Scientist: What does the surface under this binder look like? The target is an ArsR family transcriptional regulator from Salipiger, and the binder is an antibody Fv with a heavy chain (HC) and a light chain (LC).

Colleague: It is mixed. Greasy side chains sit beside acidic ones, with a few basic residues at the edge, spread over helices, strands and loops. The structures and the direction of every binding change come from computation, and no measurement has confirmed them, so whether any design really binds is unknown.

Scientist: Here are the sequences, numbered straight along each chain rather than by an antibody scheme.

Target: MSYAEELREHARIAILRLLDDAPRYTSNVSMMTDLLRAYGIGYTRDQVTGEVHWLREQGLVTTEDHVGFLVVTATVRGLEVAQGVITYPGVQRPRPRG

Starting design, the first parent: VH: EVQLQESGPGLVKPSETLSLTCTVSGDSINNSLWNWIRQPPGRALEWMGYIFSSRLTNYSLSLRSRITISRDTSKNQYSLRLSSVTAADTAMYYCALTDVLRQIFSYWGQGTTVTVSS VL: DIVLTQSPSSLSASVGDRVTITCRASESVNDGGNELLHWFQQKPGKAPKLLIYLASTLESGVPSRFSGSGSGTDFTLTISSLQPEDFATYYCQQHVSFPYTFGQGTKLEIK

A model of the two together, with the target as the first chain:
Amino acid sequence: MSYAEELREHARIAILRLLDDAPRYTSNVSMMTDLLRAYGIGYTRDQVTGEVHWLREQGLVTTEDHVGFLVVTATVRGLEVAQGVITYPGVQRPRPRG
Amino acid sequence: EVQLQESGPGLVKPSETLSLTCTVSGDSINNSLWNWIRQPPGRALEWMGYIFSSRLTNYSLSLRSRITISRDTSKNQYSLRLSSVTAADTAMYYCALTDVLRQIFSYWGQGTTVTVSS
Amino acid sequence: DIVLTQSPSSLSASVGDRVTITCRASESVNDGGNELLHWFQQKPGKAPKLLIYLASTLESGVPSRFSGSGSGTDFTLTISSLQPEDFATYYCQQHVSFPYTFGQGTKLEIK
């Protein structure tokens, strides 16, 4: 697995964990971009958007466009991946919550 | 509906630690970004940092070495500790909640004045 | 850090006047088509009160004499007919990236 793919898998789990901690498991790409920087993930908004769409294609999140905000909600399956209940190819296994 | 109230000592000696608590009522404490913002007398507002969930914090660079924000979900409270204070830390201190969907400071406490003086 | 520069720093005006306050950001505050630039009113001894969010959207309960406009780096708050309760300090604030920053404020006083 390439370094670039490892980074994408790490970003995917970080997104799911942020959604698990968010009100109604929902956030938007702009806020998630800022929050991911607090996790040490310096992704651009476009990179975050790309991973959100990948997660949507897998059924791990849903998306909705609200007046230029891309709103993202974790699905039940996405939450199970975030919590470590299941593993998913292309998503890094979550770290224990501290 | 949501109400925020700051509490803590109004006077702190130089070199000691400033410690404040924000009590949040009227909403679930587990689901909001929780900020501290301060305003020195006659000066602009300064965002100090936030805590998201129980563990994820982000602090302004200028304060990072001295600031700790922590959250007690069992008491609907979060706190600010600012170590090694000087007269420059004299300010009105506000707690505020971020609406993560609109990305705004949507609820503010009344503020509490902290004076750093011998 | 995104620096927000307000102009003027202070002004005197009379009730009924049209007032315009500007805010310039050191870099774009646009994110995904939204301008993450907000306007707050603050009266002495009180917490800031949200007036306008996303550059131009009026907060619920705020009088329609307040309006906002602008994009990218240049933003304007307008009070179309000044009322006695509008004498306050006004701040712009960006929420596009850390650290979240405020303008230095514009103090609006009675002439």

Colleague: On the target, Leu18, Ala22, Met31, Leu35 and Ala38 offer greasy contact, while Asp20, Asp21 and Asp34 carry negative charge. Arg37 and Arg45 are positive. The loop and strand from Pro23 to Asn28 lie under the heavy chain, and Val67 to Phe69 lie under the light chain.

Scientist: The first design combines HC Leu33Ile, HC Thr57Ser and LC Val96Glu. What happens?

Colleague: In the parent, HC Leu33 lightly meets target Met31 and Leu35, HC Thr57 grazes Ala38, and LC Val96 has no lasting contact. The triple mutant is inferior by the score, so the parent stays. The model doesn't place the new side chains reliably, so the contacts can't say which mutation is responsible.

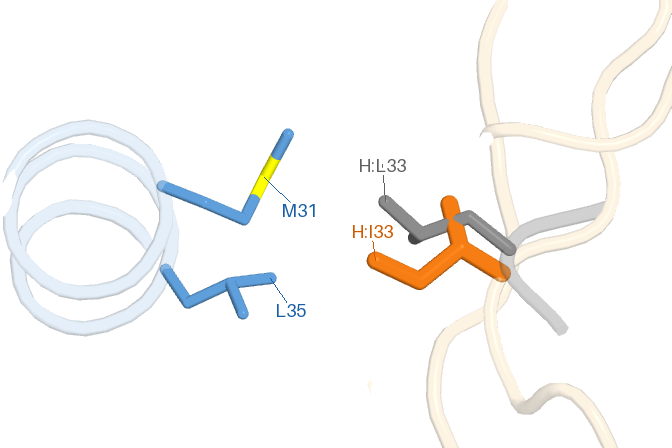
HC Leu33Ile near target Met31 and Leu35, with the old side chain in gray, the new one in orange and the target's residues in blue. Each close-up shows one of several predicted models, with close polar atoms joined by dashes; the text counts only contacts that most of the models share.

Scientist: Next, HC Gln103Lys with LC Val96Asp?

Colleague: HC Gln103, in CDR-H3, rests against target Ser30 and Met31, and LC Val96 again touches nothing steadily. This pair is predicted to improve binding and becomes the parent. Lys103 keeps both neighbors, hydrogen-bonds to Ser30 and forms a salt bridge with Asp34. That new charge pairing is a likely reason, though LC Asp96, which only grazes Asp34, changes at the same time.

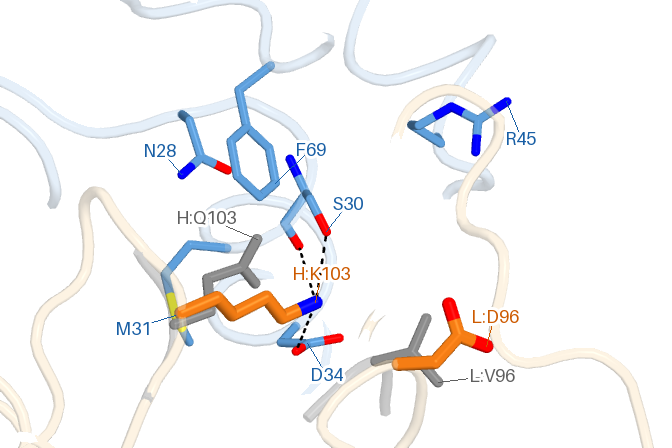
HC Gln103Lys and LC Val96Asp, with target Asn28, Ser30, Met31, Asp34, Arg45 and Phe69.

Scientist: What about HC Ser54Arg and HC Asn58Asp, both in CDR-H2?

Colleague: Ser54 hydrogen-bonds to target Asp21, and Asn58 lies against Ala38. The double mutant comes out ahead in the prediction and is the new parent. Oddly, Arg54 shows no lasting contact in this model, and Asp58 only skims Arg37. Each mutation does put a charge near its opposite on the target, which may help at a distance, but the contacts alone don't explain the gain.

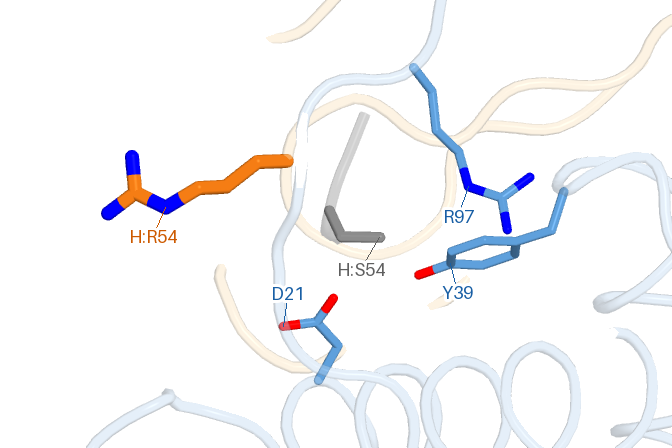
HC Ser54Arg, with target Asp21, Tyr39 and Arg97.

Scientist: Now HC Asn31Leu, HC Leu33Phe and HC Phe52Met together?

Colleague: Asn31 sits on target Pro23, and Leu33 on Met31 and Leu35. Phe52 covers Leu18, Asp21, Ala22 and Leu35. The predicted effect is strongly negative, and the parent is kept. Leu31 adds Ala22, but Phe33 loses Met31 and Met52 loses Ala22. Arg54 even gains salt bridges with Asp20 and Asp21, which don't rescue the design. Perhaps the greasy center fits less well, though three mutations at once hide the culprit.

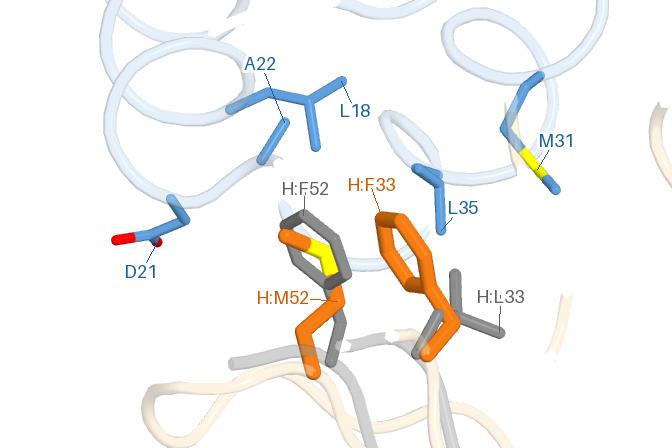
HC Phe52Met and HC Leu33Phe, with target Leu18, Asp21, Ala22, Met31 and Leu35.

Scientist: On the light chain, LC Asn34Arg with LC Leu36Pro?

Colleague: Asn34 hydrogen-bonds to the backbone of target Val67 and touches Gly68 and Phe69. Leu36 also leans on Phe69. This design is predicted to impair binding, so the parent stands. Arg34 keeps only Phe69, and Pro36 keeps nothing steady. Losing a hydrogen bond and greasy contact together probably costs more than the new charge returns.

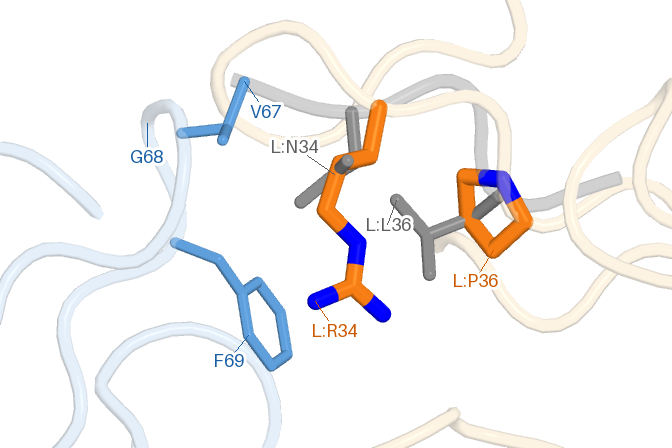
LC Asn34Arg and LC Leu36Pro, with target Val67, Gly68 and Phe69.

Scientist: Back to the heavy chain: HC Asn31Arg and HC Val100Ile?

Colleague: Asn31 still touches only target Pro23. Val100 lies on Met31, and its backbone hydrogen-bonds to Asn28. By the score this pair is superior, and it replaces the parent. Arg31 now forms a salt bridge with Asp20 and reaches Asp21, Ala22 and Tyr25, while Ile100 adds Ser27 and keeps the backbone bond. Positive charge beside two aspartates is a plausible driver, but the slightly larger Ile100 may contribute too.

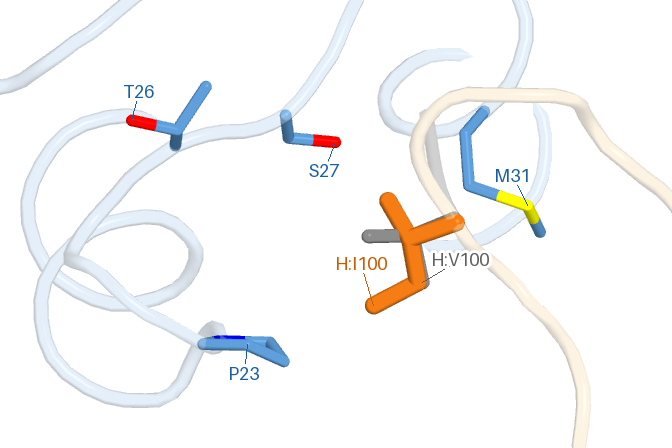
HC Val100Ile, with target Pro23, Thr26, Ser27 and Met31.

Scientist: And HC Leu33Phe again, this time with HC Ile100Thr?

Colleague: Leu33 contacts target Met31 and Leu35, while Ile100 covers Ser27 and Met31. The prediction places this design behind the parent, which remains. Phe33 holds both of its neighbors here, but Thr100 loses Ser27 while its backbone bond to Asn28 survives. The smaller, more polar threonine probably fills the greasy spot less well, though Phe33 can't be cleared.

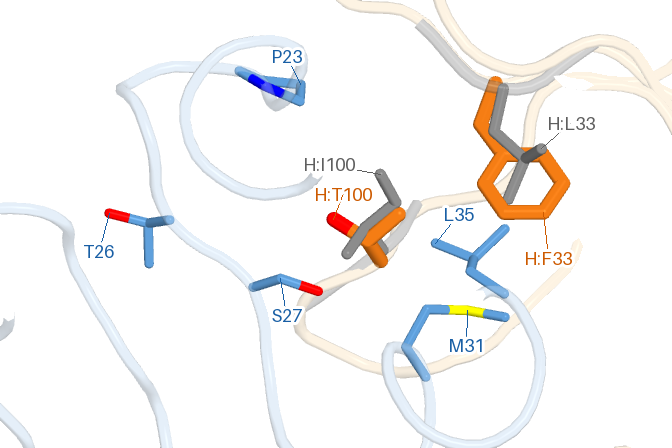
HC Ile100Thr and HC Leu33Phe, with target Pro23, Thr26, Ser27, Met31 and Leu35.

Scientist: What if both positive charges go, with HC Arg31Thr and HC Lys103Met?

Colleague: Arg31 has its salt bridge to target Asp20, and Lys103 has its own to Asp34 plus hydrogen bonds to Ser30. Binding is predicted to be impaired, and the parent holds. Thr31 just grazes Pro23. Met103 keeps Ser30 and Met31 and adds Phe69, but it can't pair with Asp34. The likely cost is the loss of two charge pairings, which this design can't separate.

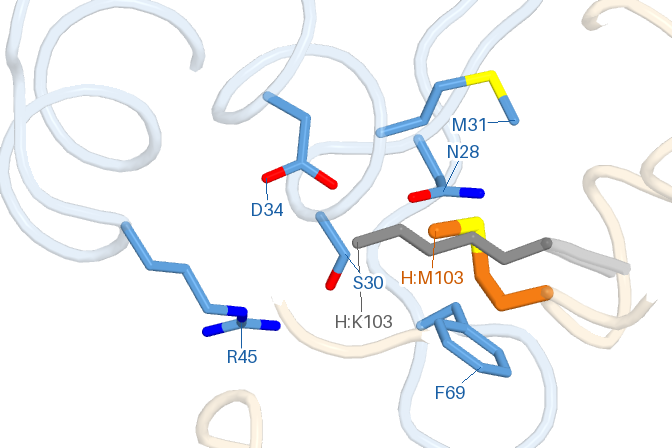
HC Lys103Met, with target Asn28, Ser30, Met31, Asp34, Arg45 and Phe69.

Scientist: HC Arg55Gly and HC Arg102Leu?

Colleague: Arg55 has no lasting contact, and Arg102 only brushes target Phe69. The prediction shows essentially no change, so the parent is retained. Gly55 is equally idle, and Leu102 makes light contact with Asn28, Val67 and Phe69. Neither arginine seems to do much at the interface, which would fit the flat result.

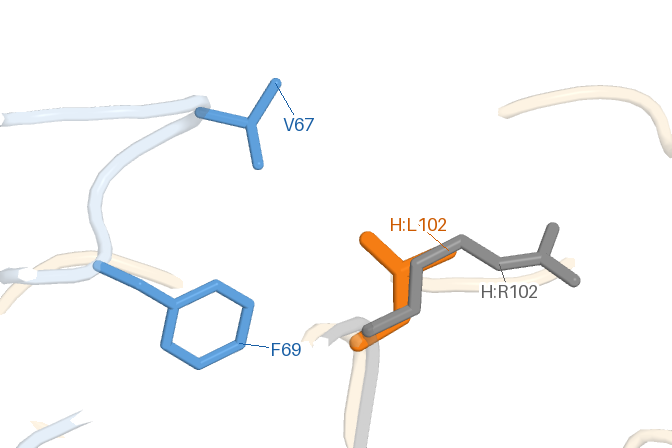
HC Arg102Leu, with target Val67 and Phe69.

Scientist: Then HC Thr98Met with LC Tyr100Lys?

Colleague: Thr98 lightly meets target Met31, and LC Tyr100 hydrogen-bonds to Asp34. The design comes out behind in the prediction, leaving the parent in place. On paper the contacts look good: Met98 sits more fully on Met31, and LC Lys100 forms a salt bridge with Asp34. However, HC Lys103 loses its hydrogen bond to the Ser30 backbone. Two lysines sharing one aspartate may be a poor trade, but the contacts don't settle it.

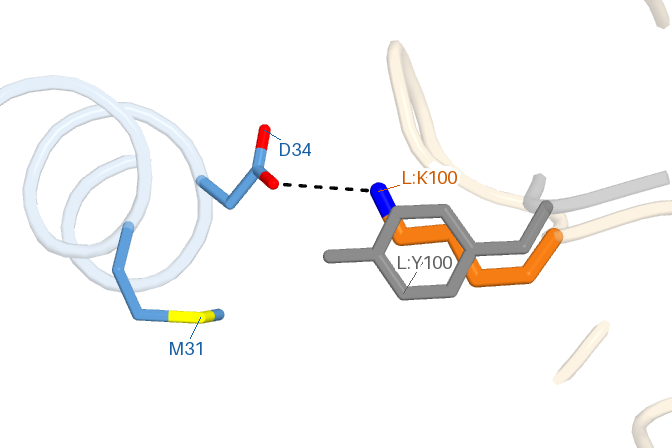
LC Tyr100Lys, with target Met31 and Asp34.

Scientist: HC Arg31Asp and HC Phe52Pro?

Colleague: Arg31 pairs with target Asp20, and Phe52 spans Leu18, Asp21, Ala22 and Leu35. The predicted effect is negative, and large; the parent is unchanged. Asp31 barely reaches Pro23, and Pro52 keeps only Leu35. A negative charge near Asp20 and Asp21 should be repelled, and proline is much smaller than phenylalanine, so both mutations may hurt.

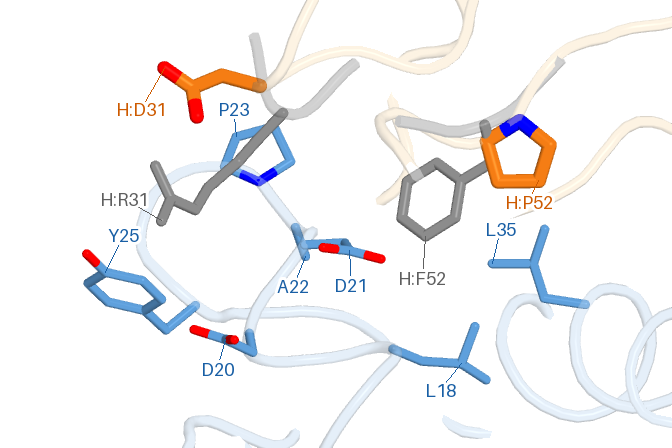
HC Arg31Asp and HC Phe52Pro, with target Leu18, Asp20, Asp21, Ala22, Pro23, Tyr25 and Leu35.

Scientist: HC Leu101Phe and LC Asn34Asp?

Colleague: Leu101 rests on target Thr26 and Ser27, and LC Asn34 has its bond to the Val67 backbone. By the score the pair is far inferior, so the parent stays. Phe101 keeps Thr26 and gains a backbone hydrogen bond to Asn28, but loses Ser27. LC Asp34 merely skims Phe69. The bulkier ring may fit poorly, and the lost light-chain hydrogen bond may add to the damage.

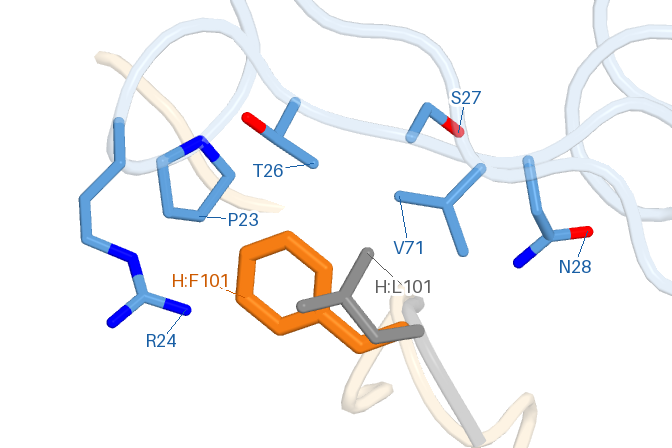
HC Leu101Phe, with target Pro23, Arg24, Thr26, Ser27, Asn28 and Val71.

Scientist: What about returning position 103 to glutamine, HC Lys103Gln, alongside LC Phe98Tyr?

Colleague: Lys103 bonds to target Ser30 and pairs with Asp34, which LC Phe98 also touches. Binding is predicted to be much impaired, and the parent survives. Gln103 keeps only Met31, and LC Tyr98 grazes Asp34. Losing the charge pairing is a reasonable explanation, but the tyrosine's share is unknown.

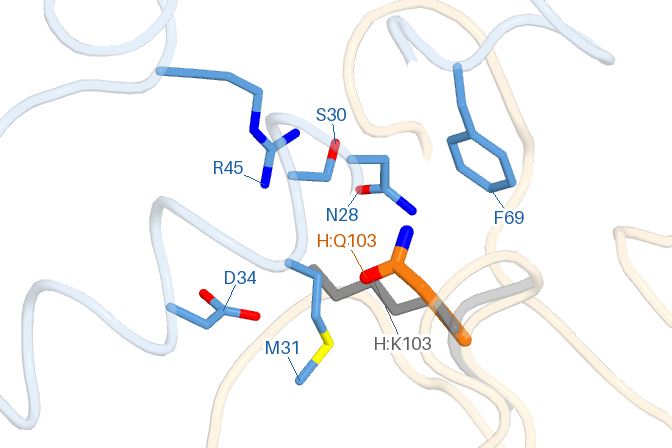
HC Lys103Gln, with target Asn28, Ser30, Met31, Asp34, Arg45 and Phe69.

Scientist: HC Asn30Gly, HC Ser32Arg and HC Ser53Gly?

Colleague: Asn30 touches nothing steadily, Ser32 grazes target Asp21, and Ser53 hydrogen-bonds to Asp21. This design comes out ahead in the prediction and becomes the parent. Gly53 gives up its hydrogen bond, while Arg32 settles on Pro23. Another positive charge near the acidic patch may outweigh that loss, though the three mutations aren't separated.

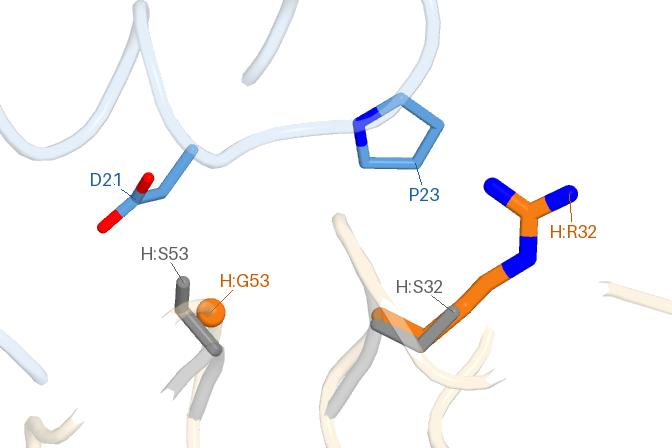
HC Ser32Arg and HC Ser53Gly, with target Asp21 and Pro23.

Scientist: And HC Leu101Tyr with HC Arg102Glu?

Colleague: Leu101 covers target Thr26 and Ser27, and Arg102 brushes Phe69. The pair is far inferior by the score, so the parent stands. Tyr101 gains a hydrogen bond to the Pro23 backbone but loses Ser27, and Glu102 has no steady contact. Nearby, Arg31 loses its salt bridge with Asp20. The larger ring may disturb its neighbors, though Glu102 could share the blame.

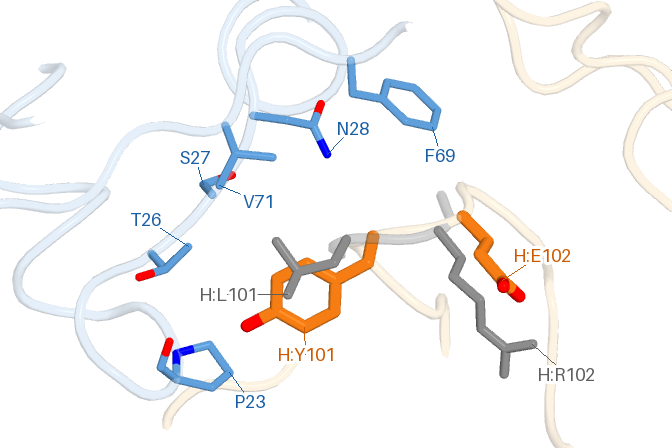
HC Leu101Tyr and HC Arg102Glu, with target Pro23, Thr26, Ser27, Asn28, Phe69 and Val71.

Scientist: So which design is best overall?

Colleague: The parent from the Asn30Gly, Ser32Arg and Ser53Gly design, predicted to bind far better than the start. In its model, HC Arg54 pairs with target Asp20 and Asp21, and LC Asp96 with Arg45.

Best design: VH: EVQLQESGPGLVKPSETLSLTCTVSGDSIGRRLWNWIRQPPGRALEWMGYIFGRRLTDYSLSLRSRITISRDTSKNQYSLRLSSVTAADTAMYYCALTDILRKIFSYWGQGTTVTVSS VL: DIVLTQSPSSLSASVGDRVTITCRASESVNDGGNELLHWFQQKPGKAPKLLIYLASTLESGVPSRFSGSGSGTDFTLTISSLQPEDFATYYCQQHDSFPYTFGQGTKLEIK

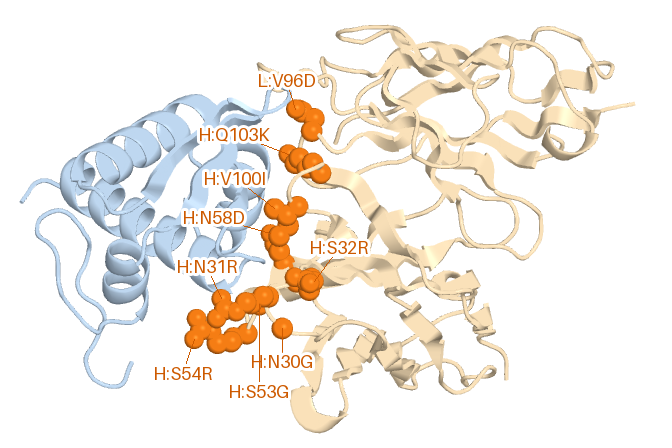
The whole final complex, with the target in pale blue, the binder in pale orange and the side chains that differ from the start as orange spheres.

Scientist: What does this target want from a binder, then?

Colleague: The predictions favor positive charge facing the acidic patch: arginine at HC 31, with arginines at 32 and 54 as likely helpers, and lysine at HC 103 for Asp34. Replacing Arg31 or Lys103 is unfavorable each time, though always alongside another mutation. More charge isn't automatically better, as LC Tyr100Lys warns.

Scientist: And the greasy positions?

Colleague: They favor keeping HC Phe52 over Leu18, Ala22 and Leu35, HC Leu33 by Met31 and Leu35, and HC Leu101 on Thr26 and Ser27. Isoleucine looks suitable at HC 100. On the light chain, Asn34 and Leu36 seem worth keeping for Val67 and Phe69. What to avoid is a negative charge at HC 31, aromatic rings at HC 101, and a smaller or less greasy residue at HC 52 or 100. Since every design changes at least two residues, these are leanings rather than proven single effects.